User: The target is a DUF721 domain-containing protein from an Ignavibacteriota bacterium: MSKTARVARRNRPQSRPEPIGAALHDLARQLGITKKLSQYSVLASWDQIVGDRIAKVTQADRIENGILFVKTATAPWRTELTMRRLEIIDKINGAVGKKIVKDIRFR

The starting design is an 87-residue minibinder: HSKEEEEIEEIEEELDKLEAKYFQDFLYLIKQLEKLDDYIFKSGDEEAIEEAARLLAKALSALQKILIIQREKKKLKKKLKKIKKKQ

The predicted pose of the binder on its target:
Amino acid sequence: MSKTARVARRNRPQSRPEPIGAALHDLARQLGITKKLSQYSVLASWDQIVGDRIAKVTQADRIENGILFVKTATAPWRTELTMRRLEIIDKINGAVGKKIVKDIRFR
Amino acid sequence: HSKEEEEIEEIEEELDKLEAKYFQDFLYLIKQLEKLDDYIFKSGDEEAIEEAARLLAKALSALQKILIIQREKKKLKKKLKKIKKKQ
Repeated sequence: MSKTARVARRNRPQSRPEPIGAALHDLARQLGITKKLSQYSVLASWDQIVGDRIAKVTQADRIENGILFVKTATAPWRTELTMRRLEIIDKINGAVGKKIVKDIRFR
Repeated sequence: HSKEEEEIEEIEEELDKLEAKYFQDFLYLIKQLEKLDDYIFKSGDEEAIEEAARLLAKALSALQKILIIQREKKKLKKKLKKIKKKQ
């Protein structure tokens, strides 16, 4: 529809309508589910932040009261990732743009 | 403690799992729609417009399921609270 409305020249198009994805984010905000949506965005970002090698031996499980719970396949991995906890927290919160994760518990 | 409490807590756990699934679906579908929005705006590709329509329908369906689950969880929390206060 927006393409057929164009009788004017194309080199100065109208401002773009709000993208559908952004509109869905706005709807989530109006419905009061933004906190849960942000938390699940954190879980979805885990693999990207830690990389494939670590993602294969871990599973981000849930967030409760600002604590991200992550399952690890082995004790050496649990120890290594615990030592990097603050680095990972900073990366996660930076990627989401909000201070959602306060701590991580590797199990 | 009561068997009713245990049954409610089991239902809450299953609802938590289902809610997590639909939040993941909704988030994924938003991200896919964001990728398509720019492409469609620049090209007008009819197949991409049809795909965006299918993804939008799925995203709205996931959102509806999230809202239903949250309502059910509120009902269960109120019920559990009443049961625990009587103990």

How does it sit on the target?

Reply: Its two helices find no reliable placement. All structures and effects on binding here are computed predictions, not laboratory measurements. Each step makes swaps in the best binder so far, called the reference.

User: What do Glu19→Asn, Ser43→Leu and Leu67→Asn do?

Reply: None of the old residues has a defined partner. The variant scores below the start and also lacks a clear placement, so contacts cannot explain why.

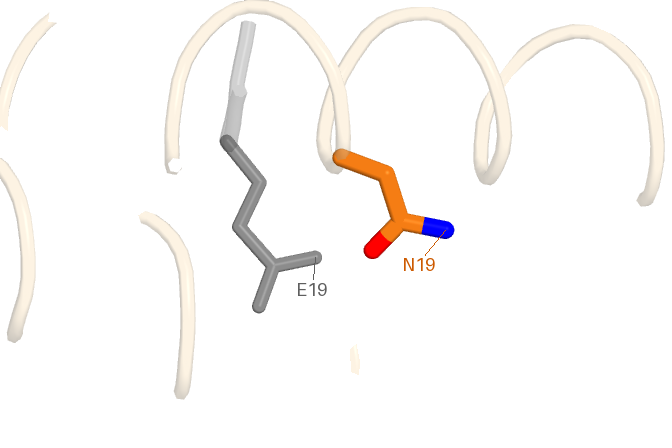
Glu19→Asn, with the old binder overlaid on the new pose and no target residue near enough to draw; close-ups show old side chains gray, new ones orange and target residues blue. Each close-up shows one of several predicted models, with close polar atoms joined by dashes; a bond that most other predictions lack is treated as absent in the text.

User: And Leu33→Glu, Glu34→Ala and Asp37→Ala?

Reply: Again there are no established contacts to begin with. This step comes out behind in the prediction, its position still uncertain.

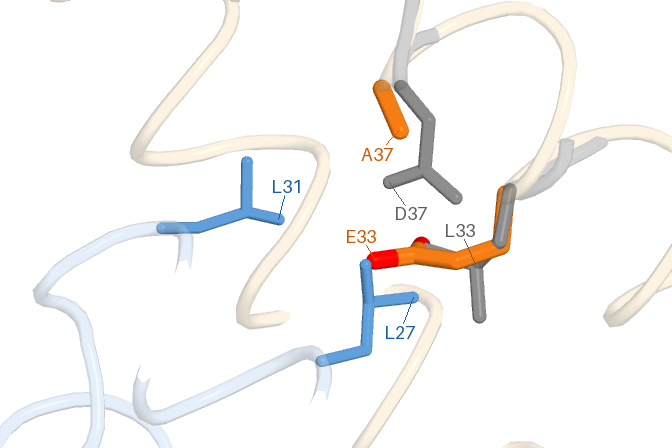
Asp37→Ala and Leu33→Glu near target Leu27 and Leu31, with the old binder overlaid on the new pose.

User: What about Ala20→Arg, Leu27→Ile and Lys85→Ala?

Reply: Made in the same unplaced design, these are predicted to improve binding, and the variant becomes the reference. The binder now docks. Arg20 lies against target Tyr40 and hydrogen-bonds to the backbone of target Ala60, while Ile27 nestles among target Leu37, Tyr40 and Ser41. Ala85 has no lasting contact, so the polar anchor and nonpolar packing probably matter most, though neither is isolated.

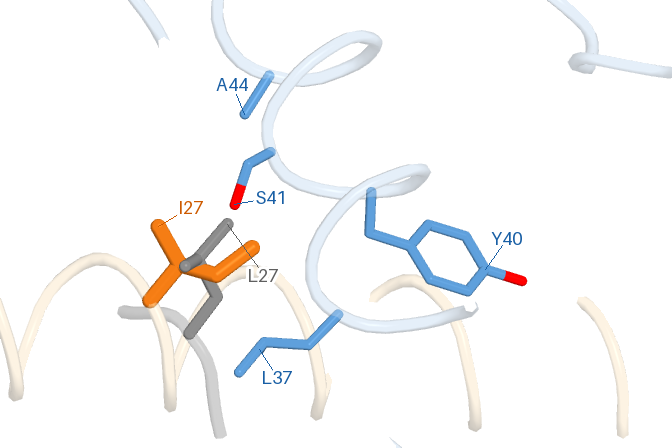
Leu27→Ile beside target Leu37, Tyr40, Ser41 and Ala44.

User: How do Ile8→Leu and Phe41→Tyr fare?

Reply: Ile8 has no regular partner, and Phe41 rests on target Arg16 and Pro17. The variant scores about level with the reference and is not kept. Leu8 stays unengaged, and Tyr41 retains only Arg16, suggesting either ring serves there.

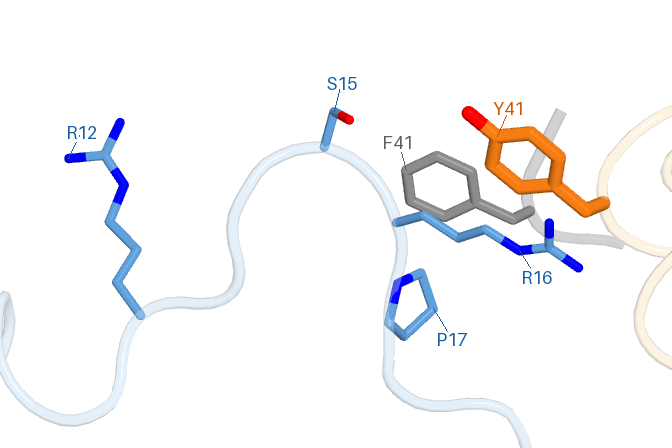
Phe41→Tyr near target Arg16 and Pro17.

User: Suppose Phe41→Tyr comes with Asp16→Arg, Ala52→Phe and Leu63→Ile?

Reply: Phe41 sits as before, Asp16 is unengaged, Ala52 grazes target Ile20, and Leu63 meets target Leu27 and Leu31. The set comes out ahead in the prediction and is carried forward. Phe52 now covers target Ile20, Tyr41 keeps target Arg16, Ile63 keeps only target Leu27, and binder Glu34 reaches target Gly21.

There are apparent costs: the binder's new Arg16 approaches the similarly charged target Arg62, and binder Asp37 loses target Pro19 and its backbone hydrogen bonds to target Ile20 and Gly21. Extra nonpolar burial may outweigh these, but no single swap can be credited.

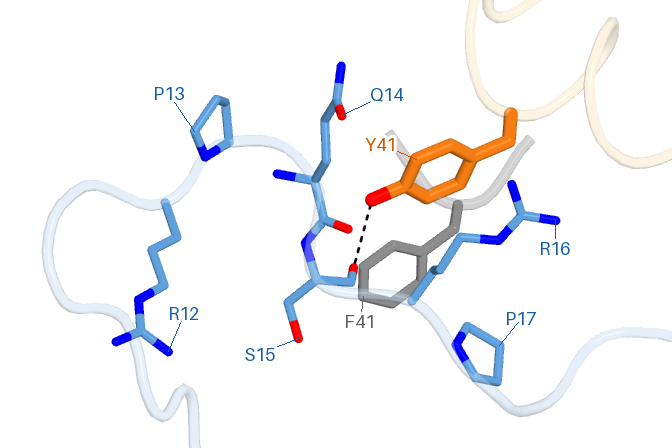
Phe41→Tyr alongside target Arg12 through Pro17.

User: What happens with Leu33→Ala and Asp37→Pro?

Reply: Both old residues touch target Ile20, and Asp37 forms a salt bridge with target Arg16. The pair is predicted to destabilize the complex severely. Ala33 loses contact, while Pro37 keeps Ile20 without the bridge. Proline lacks a backbone amide hydrogen, so it may also disrupt the helix.

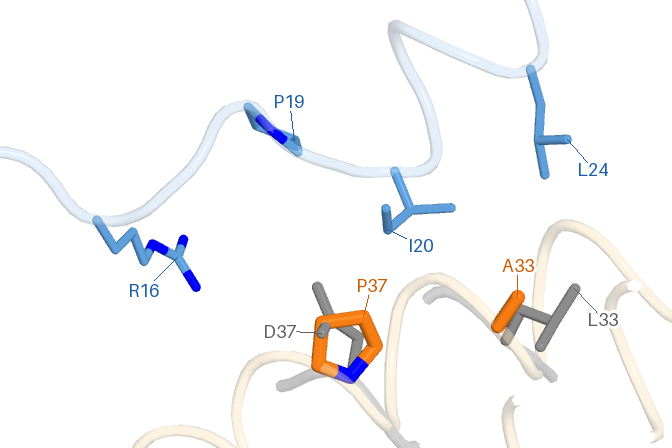
Asp37→Pro and Leu33→Ala near target Arg16, Pro19, Ile20 and Leu24.

User: And Glu19→Val, Arg20→Ala and Asp37→Lys?

Reply: Glu19 pairs with target Lys36, and Asp37 with target Arg16 beside Ile20. Arg20 contacts target Tyr40, Leu43 and the backbone of Ala60 and Asp61. The variant scores far below the reference and no longer docks reliably, plausibly because three polar anchors vanish together.

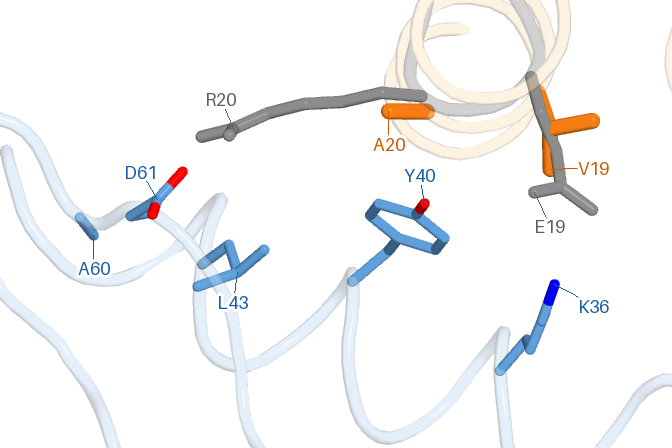
Arg20→Ala and Glu19→Val overlaid on the earlier pose, near target Lys36, Tyr40, Ala60 and Asp61.

User: What do Ile30→Val and Leu67→Phe change?

Reply: Ile30 lies on target Leu24 and His25, and Leu67 on target Leu31. This variant is predicted to bind more weakly. Val30 loses His25, Phe67 only brushes Leu31, and binder Ile63 leaves target Leu27. Valine may be too short, or the ring poorly shaped for its site.

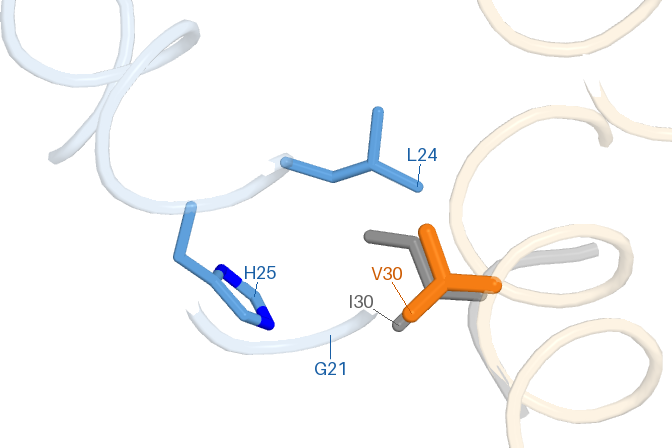
Ile30→Val beside target Gly21, Leu24 and His25.

User: How about Glu19→Arg, Ile27→Tyr, Glu34→His and Ile66→Met?

Reply: Glu19 bridges to target Lys36, Ile27 sits among target Leu37, Tyr40 and Ser41, Glu34 meets target Gly21, and Ile66 skims target Ile33. The step is predicted to impair binding greatly, leaving no dependable placement. Arg19 could repel Lys36, and Tyr27 could overcrowd its site.

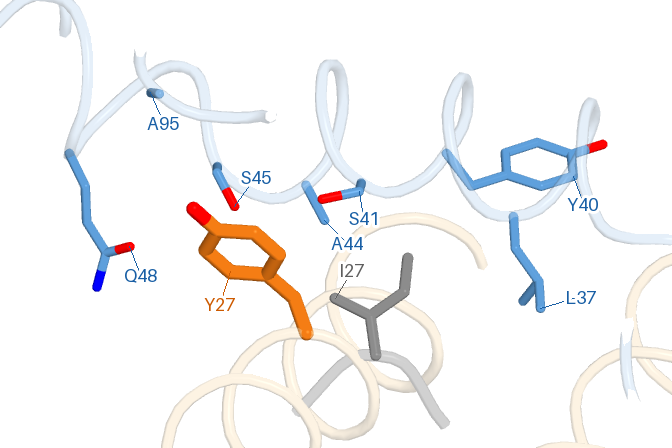
Ile27→Tyr near target Leu37, Tyr40, Ser41 and Ala44.

User: And Glu19→His, Lys31→Met, Glu34→Phe and Leu67→Ala?

Reply: Lys31 has no consistent partner, while the others meet target Lys36, Gly21 and Leu31, respectively. The variant comes out far behind in the prediction, its docking unresolved. Losing both a salt bridge and leucine packing is one possible cause.

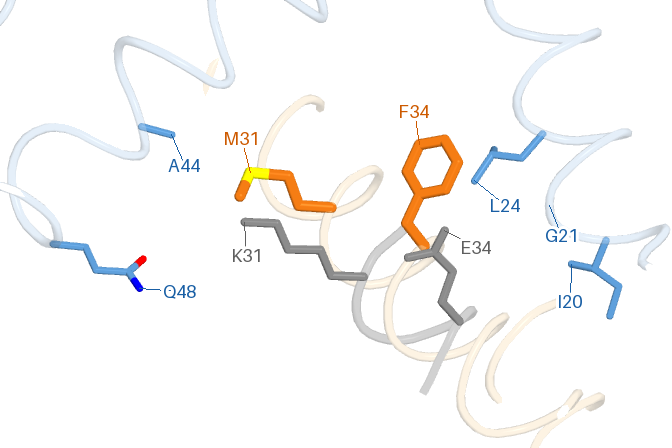
Glu34→Phe and Lys31→Met near target Ile20, Gly21, Leu24 and Ala44.

User: What follows from Asp37→His, Phe52→Leu and Leu67→Phe?

Reply: Asp37 bridges to target Arg16 and shares target Ile20 with Phe52, while Leu67 touches target Leu31. These swaps are predicted to destabilize the complex sharply, and no clear arrangement survives. Histidine lacks aspartate's negative charge, which may contribute.

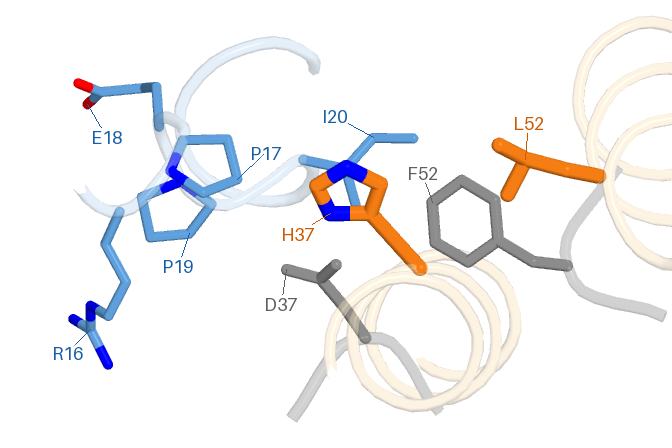
Asp37→His and Phe52→Leu alongside target Arg16 through Ile20.

User: What if Phe52→Leu comes with Glu50→Lys?

Reply: Phe52 rests on target Ile20, and Glu50 is unengaged. This step scores above the reference and replaces it. Neither new residue holds a steady contact, but binder Leu56 now reaches Ile20, and binder Asp37 regains its hydrogen bond to that residue's backbone. Removing the ring perhaps lets the neighbors settle closer.

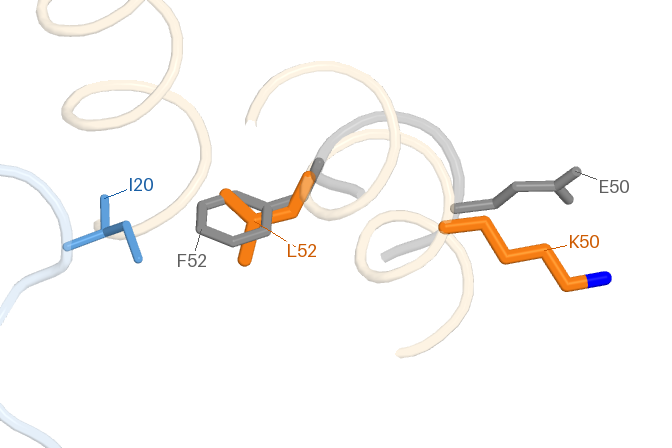
Phe52→Leu and Glu50→Lys, shown with target Ile20.

User: How do Phe26→Gln and Leu33→Thr fare?

Reply: Phe26 spans target Leu24 and Leu37, and Leu33 now lightly touches target Ile20 and Leu24. The variant is predicted to bind far more weakly, with no settled position. Polar side chains probably suit this oily surface poorly.

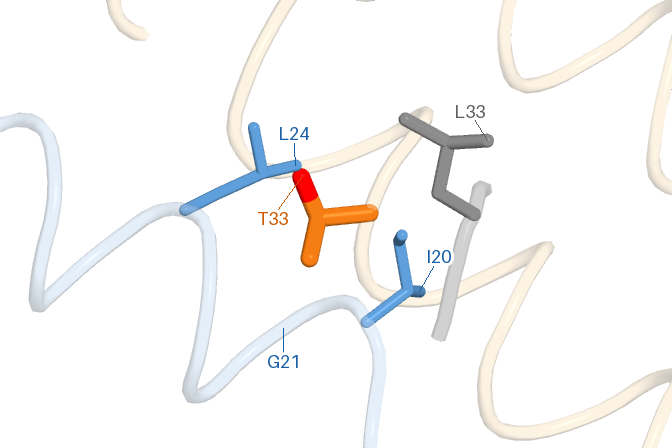
Leu33→Thr overlaid on the earlier pose, near target Ile20, Gly21 and Leu24.

User: And Arg20→Ser, Phe26→Leu and Ile27→Leu?

Reply: Arg20 holds target Tyr40 and the backbone of Ala60 and Asp61, Phe26 spans target Leu24 and Leu37, and Ile27 meets target Leu37, Tyr40 and Ser41. The set is predicted to impair binding. Ser20 keeps only Tyr40 and Leu26 only Leu37, while the binder's Leu27 retains isoleucine's partners. Shorter reach at the first two positions is a likely explanation, even though binder Ile63 gains target Ile33.

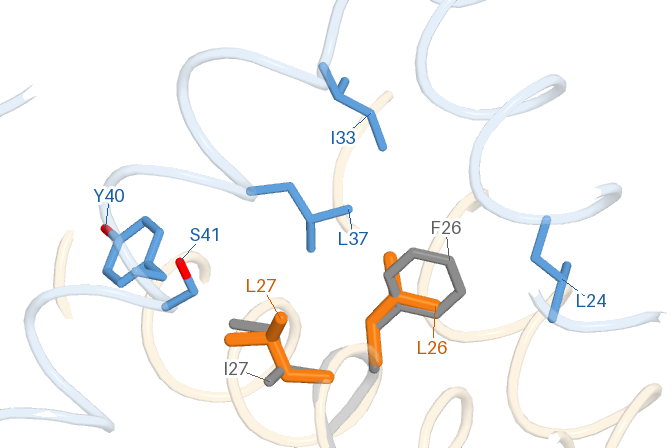
Ile27→Leu and Phe26→Leu near target Leu24, Leu37, Tyr40 and Ser41.

User: What about Gln24→Asn, Asp38→Glu and Leu80→Ile?

Reply: Only Asp38 has a contact, a faint one with target Arg16. The swaps are predicted to stabilize the complex, and all enter the reference. Glu38 forms a salt bridge with that arginine, Asn24 grazes target Tyr40 and Ala44, and Ile80 stays unengaged. Glutamate's extra carbon probably brings its charge within reach, though that swap is not tested alone.

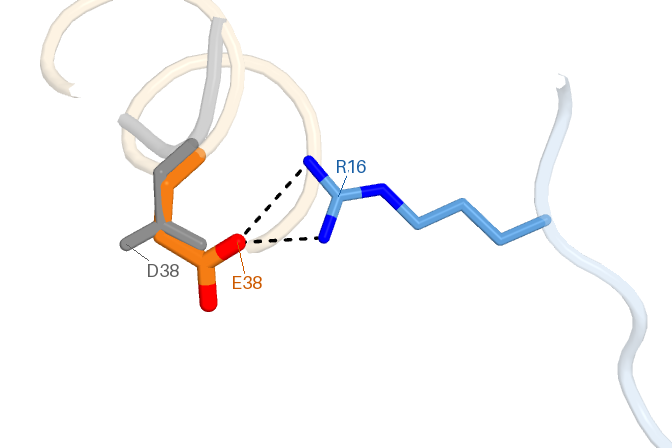
Asp38→Glu beside target Arg16.

User: What do Glu12→Lys and Asp37→Gln do?

Reply: Glu12 has no regular partner, while Asp37 bridges to target Arg16 and both touches and hydrogen-bonds target Ile20. Predicted binding is essentially unchanged, so the reference stays. Lys12 remains unengaged. Gln37 loses the bridge but keeps Ile20, adding target Pro17, Pro19 and a backbone hydrogen bond to target Glu18, which may compensate.

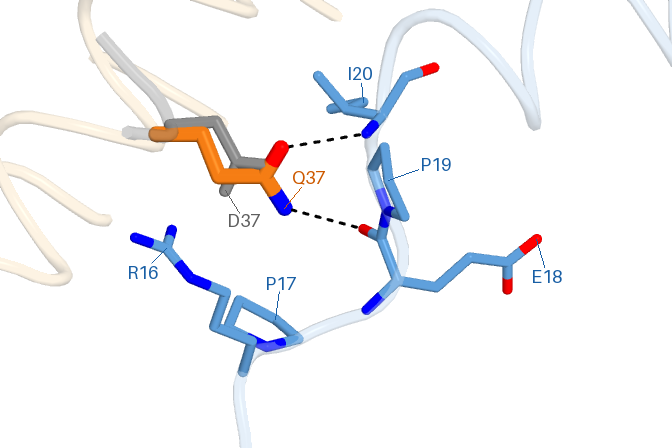
Asp37→Gln alongside target Arg16 through Ile20.

User: And Glu12→Lys and Asp37→Gln together with Arg20→Lys and Ile27→Leu?

Reply: Glu12, Asp37 and Ile27 start as before, and Arg20 contacts target Tyr40, Leu43, Ala60 and Asp61. The variant scores below the reference. Gln37 again trades its bridge for other contacts, and binder Leu27 keeps the same partners, but Lys20 loses Leu43 and the Ala60 hydrogen bond. Since the first pair is about neutral, suspicion falls on the added pair. Lysine may fail to replace arginine's broad hydrogen-bonding tip, though an effect of leucine's shape cannot be excluded.

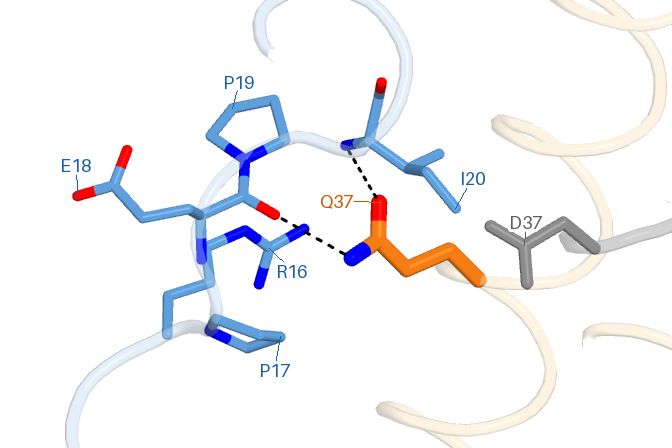
Asp37→Gln near target Arg16, Glu18, Pro19 and Ile20.

User: How about Phe23→Ala, Asn24→Ile and Ile27→Val?

Reply: Phe23 lies among target Ile33, Lys36, Leu37 and Tyr40, Asn24 skims target Tyr40 and Ala44, and Ile27 meets target Leu37, Tyr40 and Ser41. This step comes out far behind in the prediction and loses reliable docking. Shrinking two central side chains probably hollows out the interface.

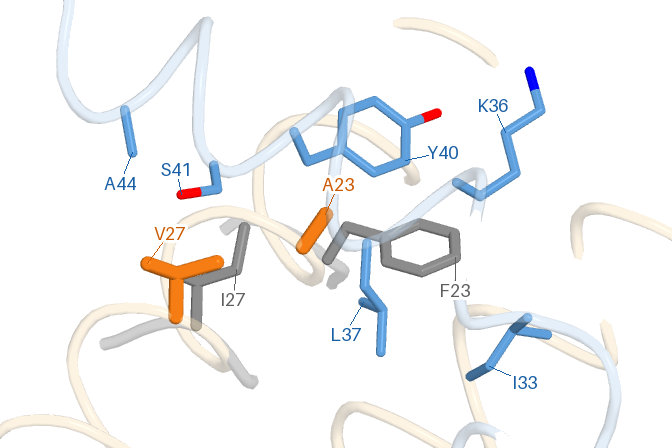
Ile27→Val and Phe23→Ala near target Ile33, Lys36, Leu37 and Tyr40.

User: Which design is best overall?

Reply: The current reference: HSKEEEEIEEIEEELRKLERKYFNDFIYLIKQLEKLDEYIYKSGDEEAIKELARLLAKALSAIQKILIIQREKKKLKKKIKKIKAKQ

It carries Asp16→Arg, Ala20→Arg, Gln24→Asn, Leu27→Ile, Asp38→Glu, Phe41→Tyr, Glu50→Lys, Ala52→Leu, Leu63→Ile, Leu80→Ile and Lys85→Ala. It scores far above the start, with a confidently predicted interface.

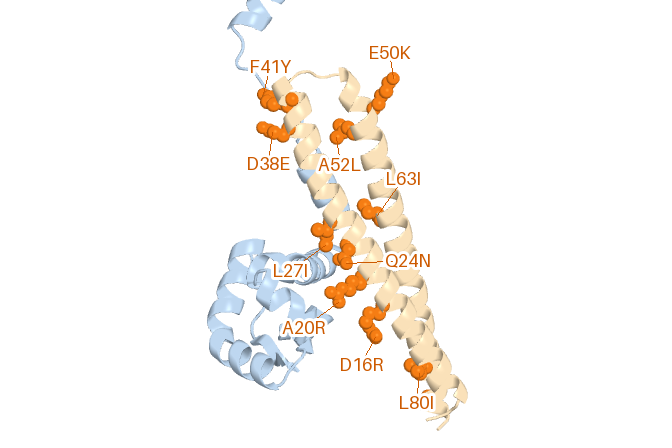
The whole final complex, target pale blue and binder pale orange, with side chains that differ from the start as orange spheres.

User: What does this target want from a binder?

Reply: The predictions favor a nonpolar core with polar anchors at both ends. On the binder's first helix, Phe23, Phe26 and Ile27 surround target Leu37, while Ile30 and Leu33 extend the packing to target Leu24 and Ile20. The second helix adds aliphatic support: Leu52 and Leu56 meet target Ile20 in this design, and Ile63 and Leu67 meet target Leu27 and Leu31.

At one end, the predictions favor binder Glu19 opposite target Lys36, and binder Arg20 reaching the backbone of target Ala60 and Asp61. At the other, they favor acids at binder positions 37 and 38 and an aromatic ring at 41 around target Arg16, with glutamine tolerated at 37.

Because the swaps come in groups, individual roles remain inferences. The predictions disfavor shrinking the core or making it polar, bulky rings at binder positions 27 and 67, proline at 37, and removing or reversing the anchoring charges without compensating contacts.